# Side-chain swaps in a minibinder against a DUF551 domain-containing protein

Target, a DUF551 domain-containing protein from Pseudomonadaceae: MSEWISVETALPSDEEGTVAVLTKENDVLTAWATYWSGARSDFACWTFPHPDDDDSVVTHWCRLPPLPKA

Starting minibinder, 91 residues: SIRIEILKKILIEIIDEIMKLFEKEKKDDERTEYYIEDLKTLKELVKISKSKEDLKELLIRAVKILSKNKKVFKNMKDRLKKFHKKLEENQ

Predicted structure:
Amino acid sequence: MSEWISVETALPSDEEGTVAVLTKENDVLTAWATYWSGARSDFACWTFPHPDDDDSVVTHWCRLPPLPKA
Amino acid sequence: SIRIEILKKILIEIIDEIMKLFEKEKKDDERTEYYIEDLKTLKELVKISKSKEDLKELLIRAVKILSKNKKVFKNMKDRLKKFHKKLEENQ
């Protein structure tokens, strides 16, 4: 049911947490949207777990499935 | 200009504070040493910056490092927002 959403259409809310992202190079990574402020934040950047990915340009994102139990 | 030098000083102070917060987190996250070294490099880039555009880019690089640790980001978030706003005012 998850579909790739263009970053030009929408960004994930603060509550989405970690999502899948598609980069300009067609890599699939995990990242989260970082905002300058809480519920009324302006988008600051995509944050990646690994610094090697910090220069990646995100084009699309999609929600991850719920975490497995156990 | 004198204005850019003031902004550079403020950003250097912000980066120094971020490094201090990461020092407190060292025991909980072994990757913190790499973040501190990256921030030291970033601080040197701020010192040689000549434009607000450079400072905007360097601020985002600092936020990317900082935001990898939610606790540290939470502590600096309001200060970073204020500084970002100051960088935008003269655009």

The target site combined an aromatic-rich surface, including Trp32, Thr34, Trp36, Cys45 and Thr47, with a stretch from Phe48 to Asp55 carrying two prolines and several acidic side chains. Helices 3 and 4 of the starting binder lay against it. Binder Leu59, Ile60, Val63, Leu80, Lys81 and His84 surrounded target Trp36, while binder Lys64 and Lys68 reached target Asp54.

All structures and binding outcomes here were predicted, and none rests on a measured affinity. Each mutant was built on and compared with the reference, the best design up to that point. Residues belong to the binder unless assigned to the target.

## L59M/K64E

L59M/K64E scored far below the starting design and gave no reliable bound model. In helix 3, Leu59 had rested on target Trp36, and Lys64 had touched target Cys45 and hydrogen-bonded to the backbone of target Asp54. Glutamate may have been repelled by that aspartate, although the two swaps were not separated.

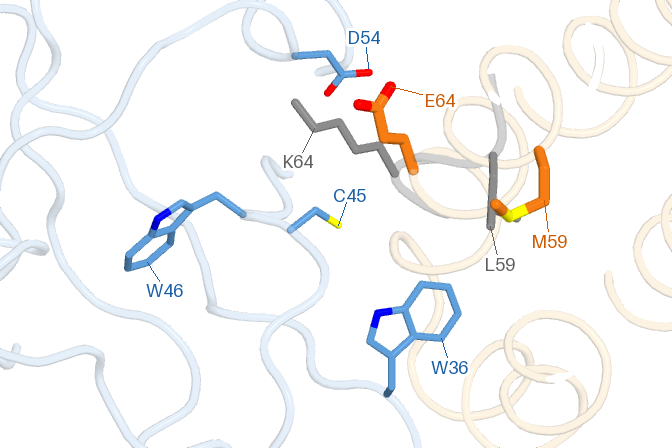
K64E and L59M near target Trp36, Cys45, Trp46 and Asp54, with old side chains gray, new ones orange and target residues blue. Dashes in these pictures mark polar contacts in a single prediction; only those that persist from model to model count as bonds in the text.

## K64V/K77V

Computed binding fell steeply with K64V/K77V, again without a credible pose. Valine could not supply the side-chain hydrogen bond of Lys64, and it probably lacked the reach of Lys77, which had extended from helix 4 to target Ser37.

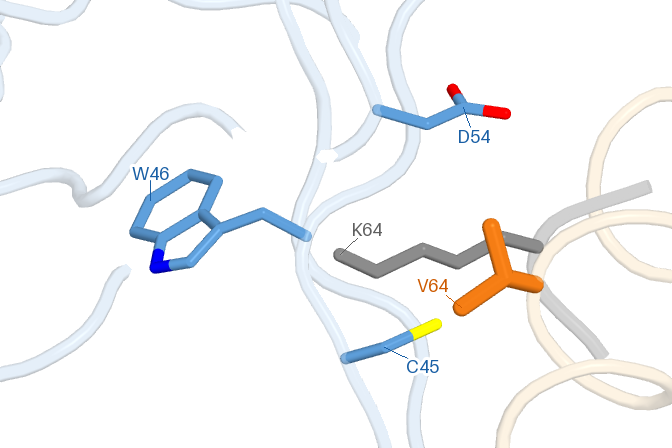
K64V beside target Cys45, Trp46 and Asp54.

## D38K/F73Y

D38K/F73Y was predicted to boost binding and became the reference. Tyr73 kept the phenylalanine's contact with target Thr34 and added a hydrogen bond to the backbone of target Tyr35, a plausible benefit of its hydroxyl. Position 38, in helix 2, made no persistent contact before or after, though the charge reversal may have suited the acidic site.

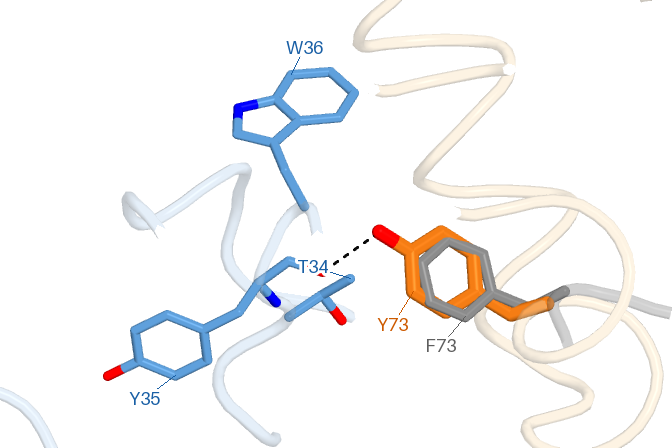
F73Y with target Thr34, Tyr35 and Trp36.

## Y34K/Y35D/L87I

Y34K/Y35D/L87I scored above the reference and replaced it. Lys34 lay against target Pro51, as the tyrosine had, and added a salt bridge to target Asp52. Asp35 met that proline more fully than the binder's Tyr35, despite sitting near the like charge of target Asp54. Position 87 remained out of contact. Arg31 and Lys38 also gained contacts around target Pro51, suggesting that closer engagement of helix 2 produced the gain.

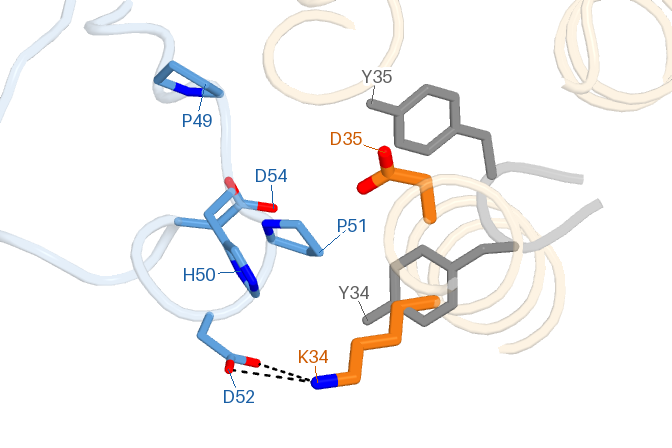
Y34K and Y35D along target Pro49, His50, Pro51, Asp52 and Asp54.

## K34R/K38R

With K34R/K38R, computed binding went sharply down. The arginines preserved the salt bridges to target Asp52 and Asp54, but position 34 left target Pro51, and Lys64 lost a hydrogen bond to the backbone of target Trp46. The broader guanidinium groups may have shifted the fit even though charge was conserved.

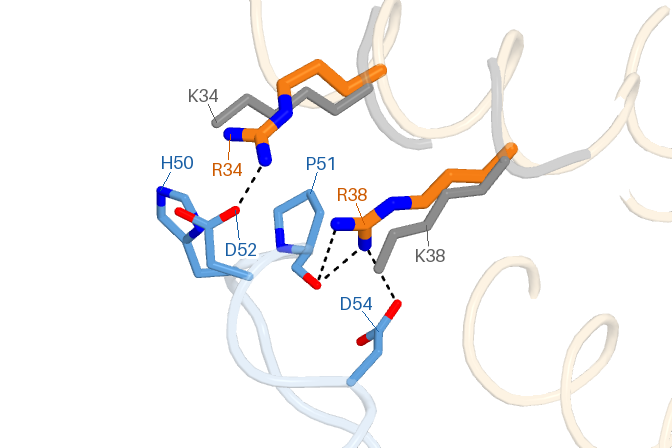
K34R and K38R facing target His50, Pro51, Asp52 and Asp54.

## K38R/L80M

K38R/L80M was predicted to diminish binding greatly. Arg38 reproduced the lysine's contacts, and Met80 met target Trp36, which the leucine now only grazed. However, Lys64 again lost its bond to target Trp46, and Lys68 slipped off target Thr47. Arg38, shared with the previous mutant, was the likelier cause, though it was never tested alone.

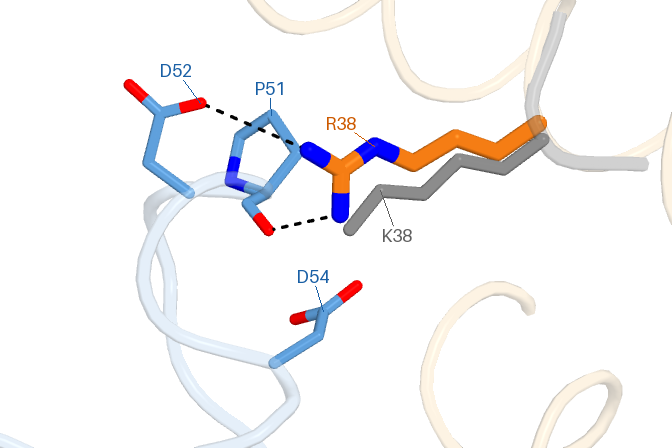
K38R near target Pro51, Asp52 and Asp54.

## R31M/Y73W/K77Q

R31M/Y73W/K77Q scored level with the reference and was not kept. Met31 retained the arginine's packing on target His50 and Pro51. Trp73 gave up the hydrogen bond to target Tyr35 but reached target Trp36, while Gln77 bonded to the backbone of both, where the lysine had made no lasting contact. These gains may have offset the losses, which included the salt bridge from Lys81 to target Asp42.

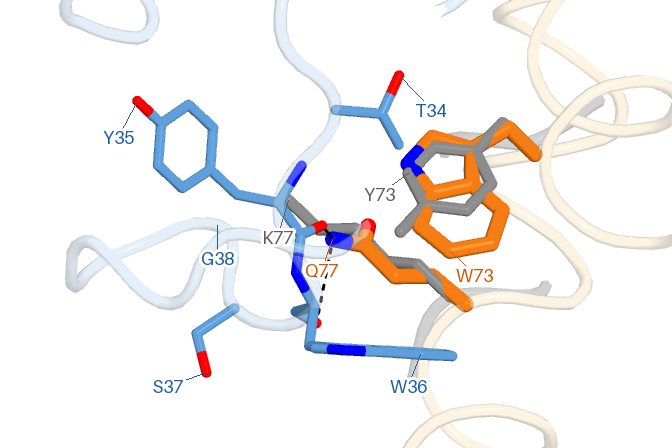
Y73W and K77Q beside target Thr34, Tyr35, Trp36, Ser37 and Gly38.

## K64Y/S67Y

K64Y/S67Y scored far lower, and no dependable complex emerged. Ser67, in helix 3, had nestled against target Thr34 and Thr47, hydrogen-bonding to the latter. Two aromatic rings probably crowded this closely fitted face while displacing the bonds made by Lys64 and Ser67.

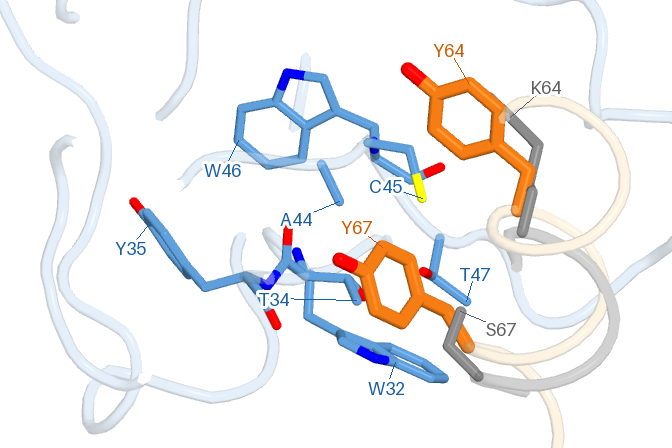
K64Y and S67Y laid onto the earlier design's pose, with target Trp32, Thr34, Cys45, Trp46 and Thr47.

## S67D/K81M

Computed binding dropped heavily for S67D/K81M, whose position on the target was uncertain. Aspartate would have placed a charge in the serine's snug space between the target threonines, likely at a cost in desolvation. Methionine could not retain the salt bridge from Lys81 to target Asp42.

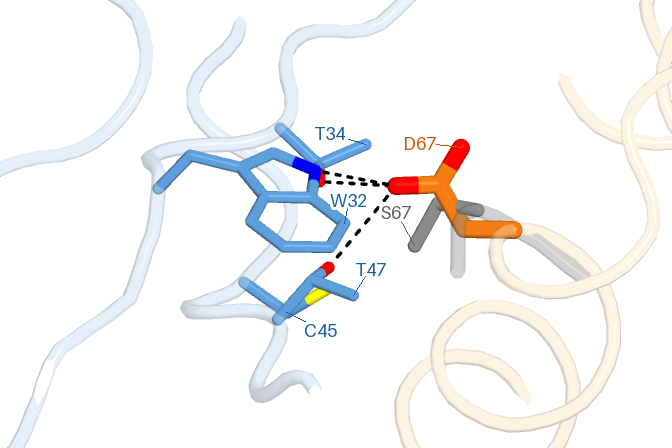
S67D among target Trp32, Thr34, Cys45 and Thr47.

## K64S/K81H/H84F

K64S/K81H/H84F left computed binding essentially unchanged, so the reference stood. Ser64 still touched target Cys45 but made neither of the lysine's backbone hydrogen bonds. In helix 4, His81 and Phe84 stayed on target Trp36, although the salt bridge to target Asp42 disappeared. Lysine was thus dispensable at 64 and 81 in this combination, perhaps because the new rings compensated.

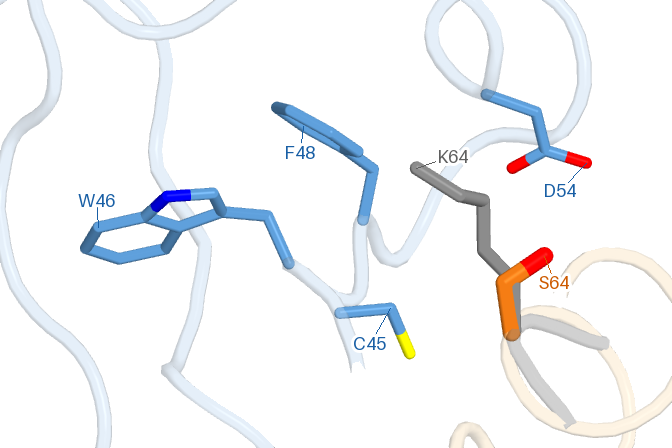
K64S with target Cys45, Trp46, Phe48 and Asp54.

## K64Q/K85D

For K64Q/K85D, computed binding went up, and this mutant became the reference. Gln64 retained the lysine's packing on target Cys45 and Asp54 and its hydrogen bonds to the backbone of target Trp46 and Asp54, a role well suited to a neutral amide. Position 85 had no regular partner either way. Arg61 gained a salt bridge to target Asp55, which may explain the improvement, though neither swap could be credited alone.

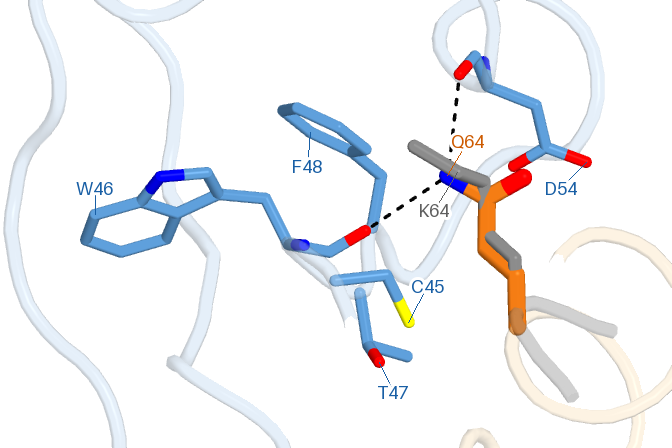
K64Q against target Cys45, Trp46, Thr47, Phe48 and Asp54.

## L59V/S67W/K77R

A large loss of binding was predicted for L59V/S67W/K77R. Val59 still touched target Trp36, but Trp67 forfeited the serine's hydrogen bond to target Thr47. Arg77 abandoned the contacts that Lys77 made with target Asp14 and Ser37 in this reference. Tyr73 also detached from target Thr34 and Tyr35, consistent with a bulky indole wedging the surfaces apart.

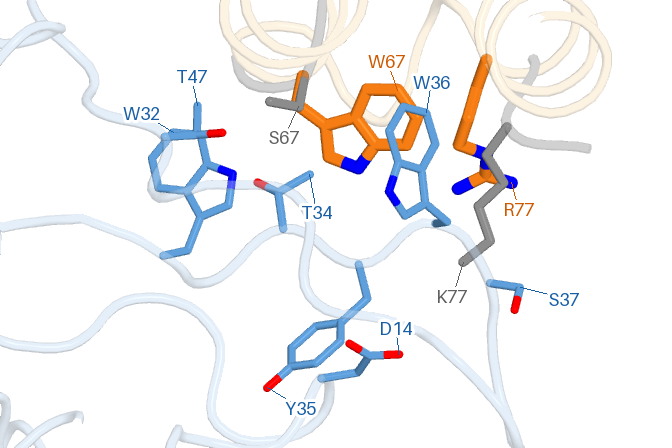
S67W and K77R near target Asp14, Trp32, Thr34, Tyr35, Trp36, Ser37 and Thr47.

## K68R/K81D

K68R/K81D scored on a par with the reference and was set aside. In helix 3, Arg68 kept the lysine's hydrogen bond to the backbone of target Phe48 and its salt bridge to target Asp54, while its packing moved from target Thr47 toward Pro49 and Pro51. Asp81 traded target Trp36 and Asp42 for a hydrogen bond to target Ser37, apparently an even exchange.

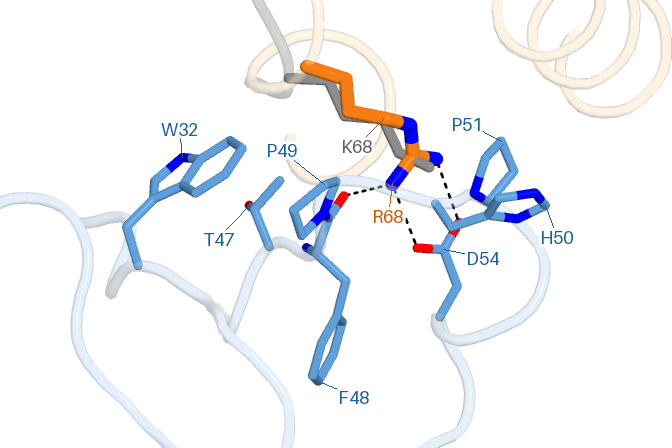
K68R with target Trp32, Thr47, Phe48, Pro49, Pro51 and Asp54.

## D28V/K81D

D28V/K81D made no appreciable difference to predicted binding and was not adopted. Loop position 28 stayed clear of the target. Asp81 again turned to target Ser37, bonding to its side chain and backbone, which suggested that this serine could stand in for the lysine's partners.

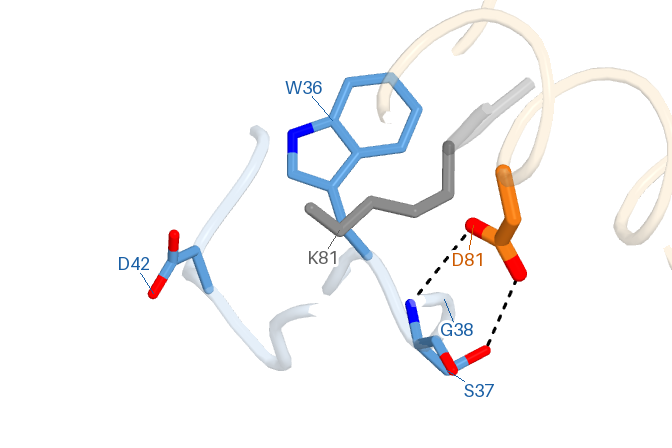
K81D near target Trp36, Ser37, Gly38 and Asp42.

## I60A/K81D

I60A/K81D scored below the reference. Ile60 had packed against target Trp36, whereas alanine only brushed it, and Asp81 once more bonded to target Ser37. Because K81D was tolerated in other mutants, reduced hydrophobic cover of the tryptophan was the more probable cause.

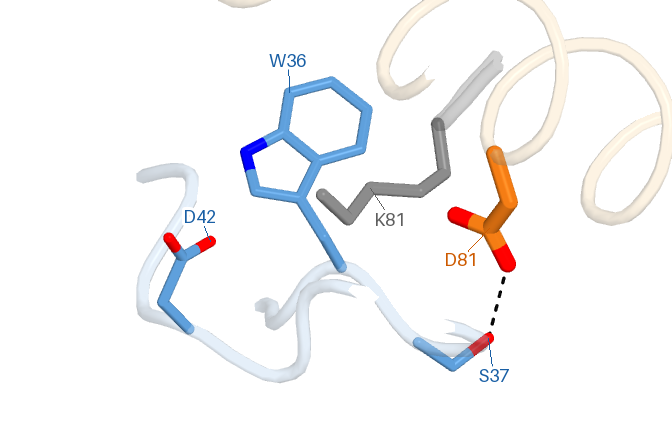
K81D alongside target Trp36, Ser37 and Asp42.

## I65V/K68R/K81D

Computed binding held steady with I65V/K68R/K81D, and the reference was retained. Position 65, in helix 3, only skimmed target Asp54 as either residue, so losing a methyl group probably mattered little. Arg68 and Asp81 largely repeated their earlier contacts.

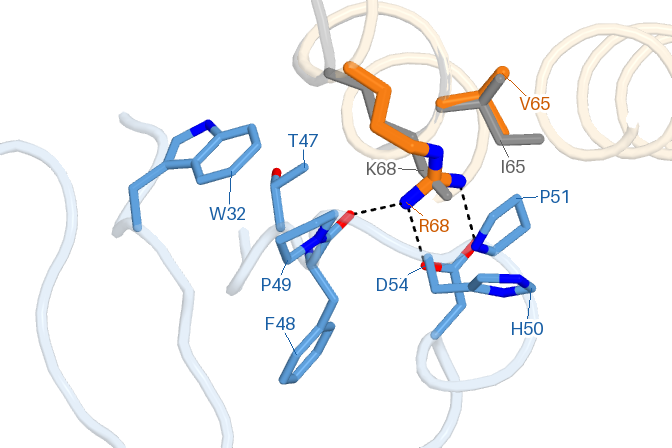
I65V and K68R beside target Thr47, Phe48, Pro49, Pro51 and Asp54.

## D54T/I60A/K68R

D54T/I60A/K68R was predicted to diminish binding severely. Ala60 again scarcely reached target Trp36, while Arg68 kept its salt bridge. The binder's own position 54, in helix 3, had no stable target contact as aspartate or threonine. The contacts did not explain why this loss was larger than that of I60A/K81D.

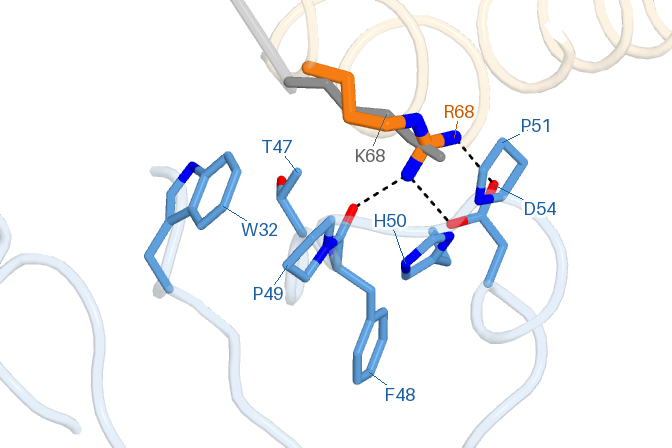
K68R near target Trp32, Thr47, Phe48, Pro49, Pro51 and Asp54.

## I18T/K81D

I18T/K81D scored about the same as the reference and was not carried forward. Position 18, in helix 1, lay outside the interface with either side chain, and Asp81 again exchanged the lysine's contacts for hydrogen bonds to target Ser37.

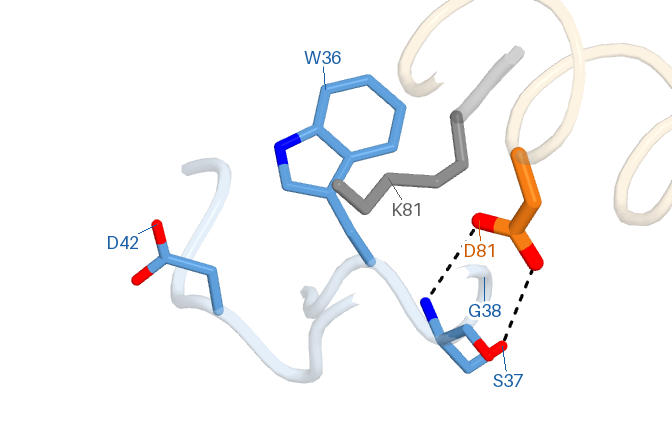
K81D with target Trp36, Ser37, Gly38 and Asp42.

## The resulting design and the target's preferences

The best design carried Y34K/Y35D/D38K/K64Q/F73Y/K85D/L87I. It scored far above the starting design, with a confidently modelled interface.

Final sequence: SIRIEILKKILIEIIDEIMKLFEKEKKDDERTEKDIEKLKTLKELVKISKSKEDLKELLIRAVQILSKNKKVYKNMKDRLKKFHDKIEENQ

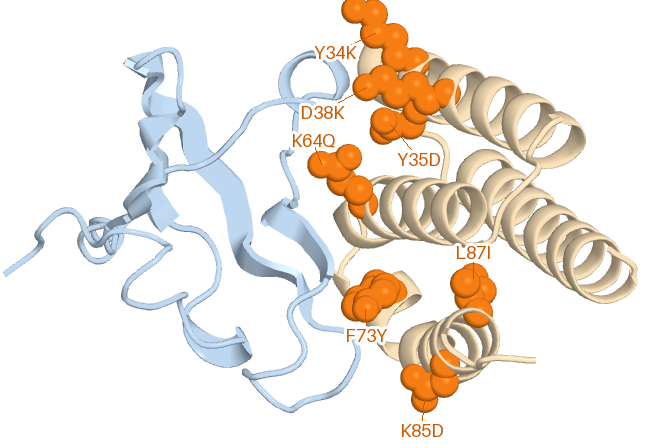
The final complex, with the target pale blue, the binder pale orange and side chains that differ from the start shown as orange spheres.

The predictions favored hydrophobic cover of target Trp36 by Leu59, Ile60 and Val63, supported by His84. They also favored positive charge facing target Asp52, Asp54 and Asp55, supplied by Lys34, Lys38, Arg61 and Lys68. Between these regions, the preferred side chains offered well-placed hydrogen bonds: glutamine at 64, a small serine at 67 and tyrosine at 73. Position 68 accepted arginine, and position 81 accepted histidine or aspartate.

Since swaps were always made together, the cautions remain inferences. The predictions argued against bulk or negative charge at 67, alanine at 60, arginine at 38, and glutamate, valine or tyrosine at 64. This target appeared to want complementary charge around a close-fitting polar centre, with its Trp36 kept well covered.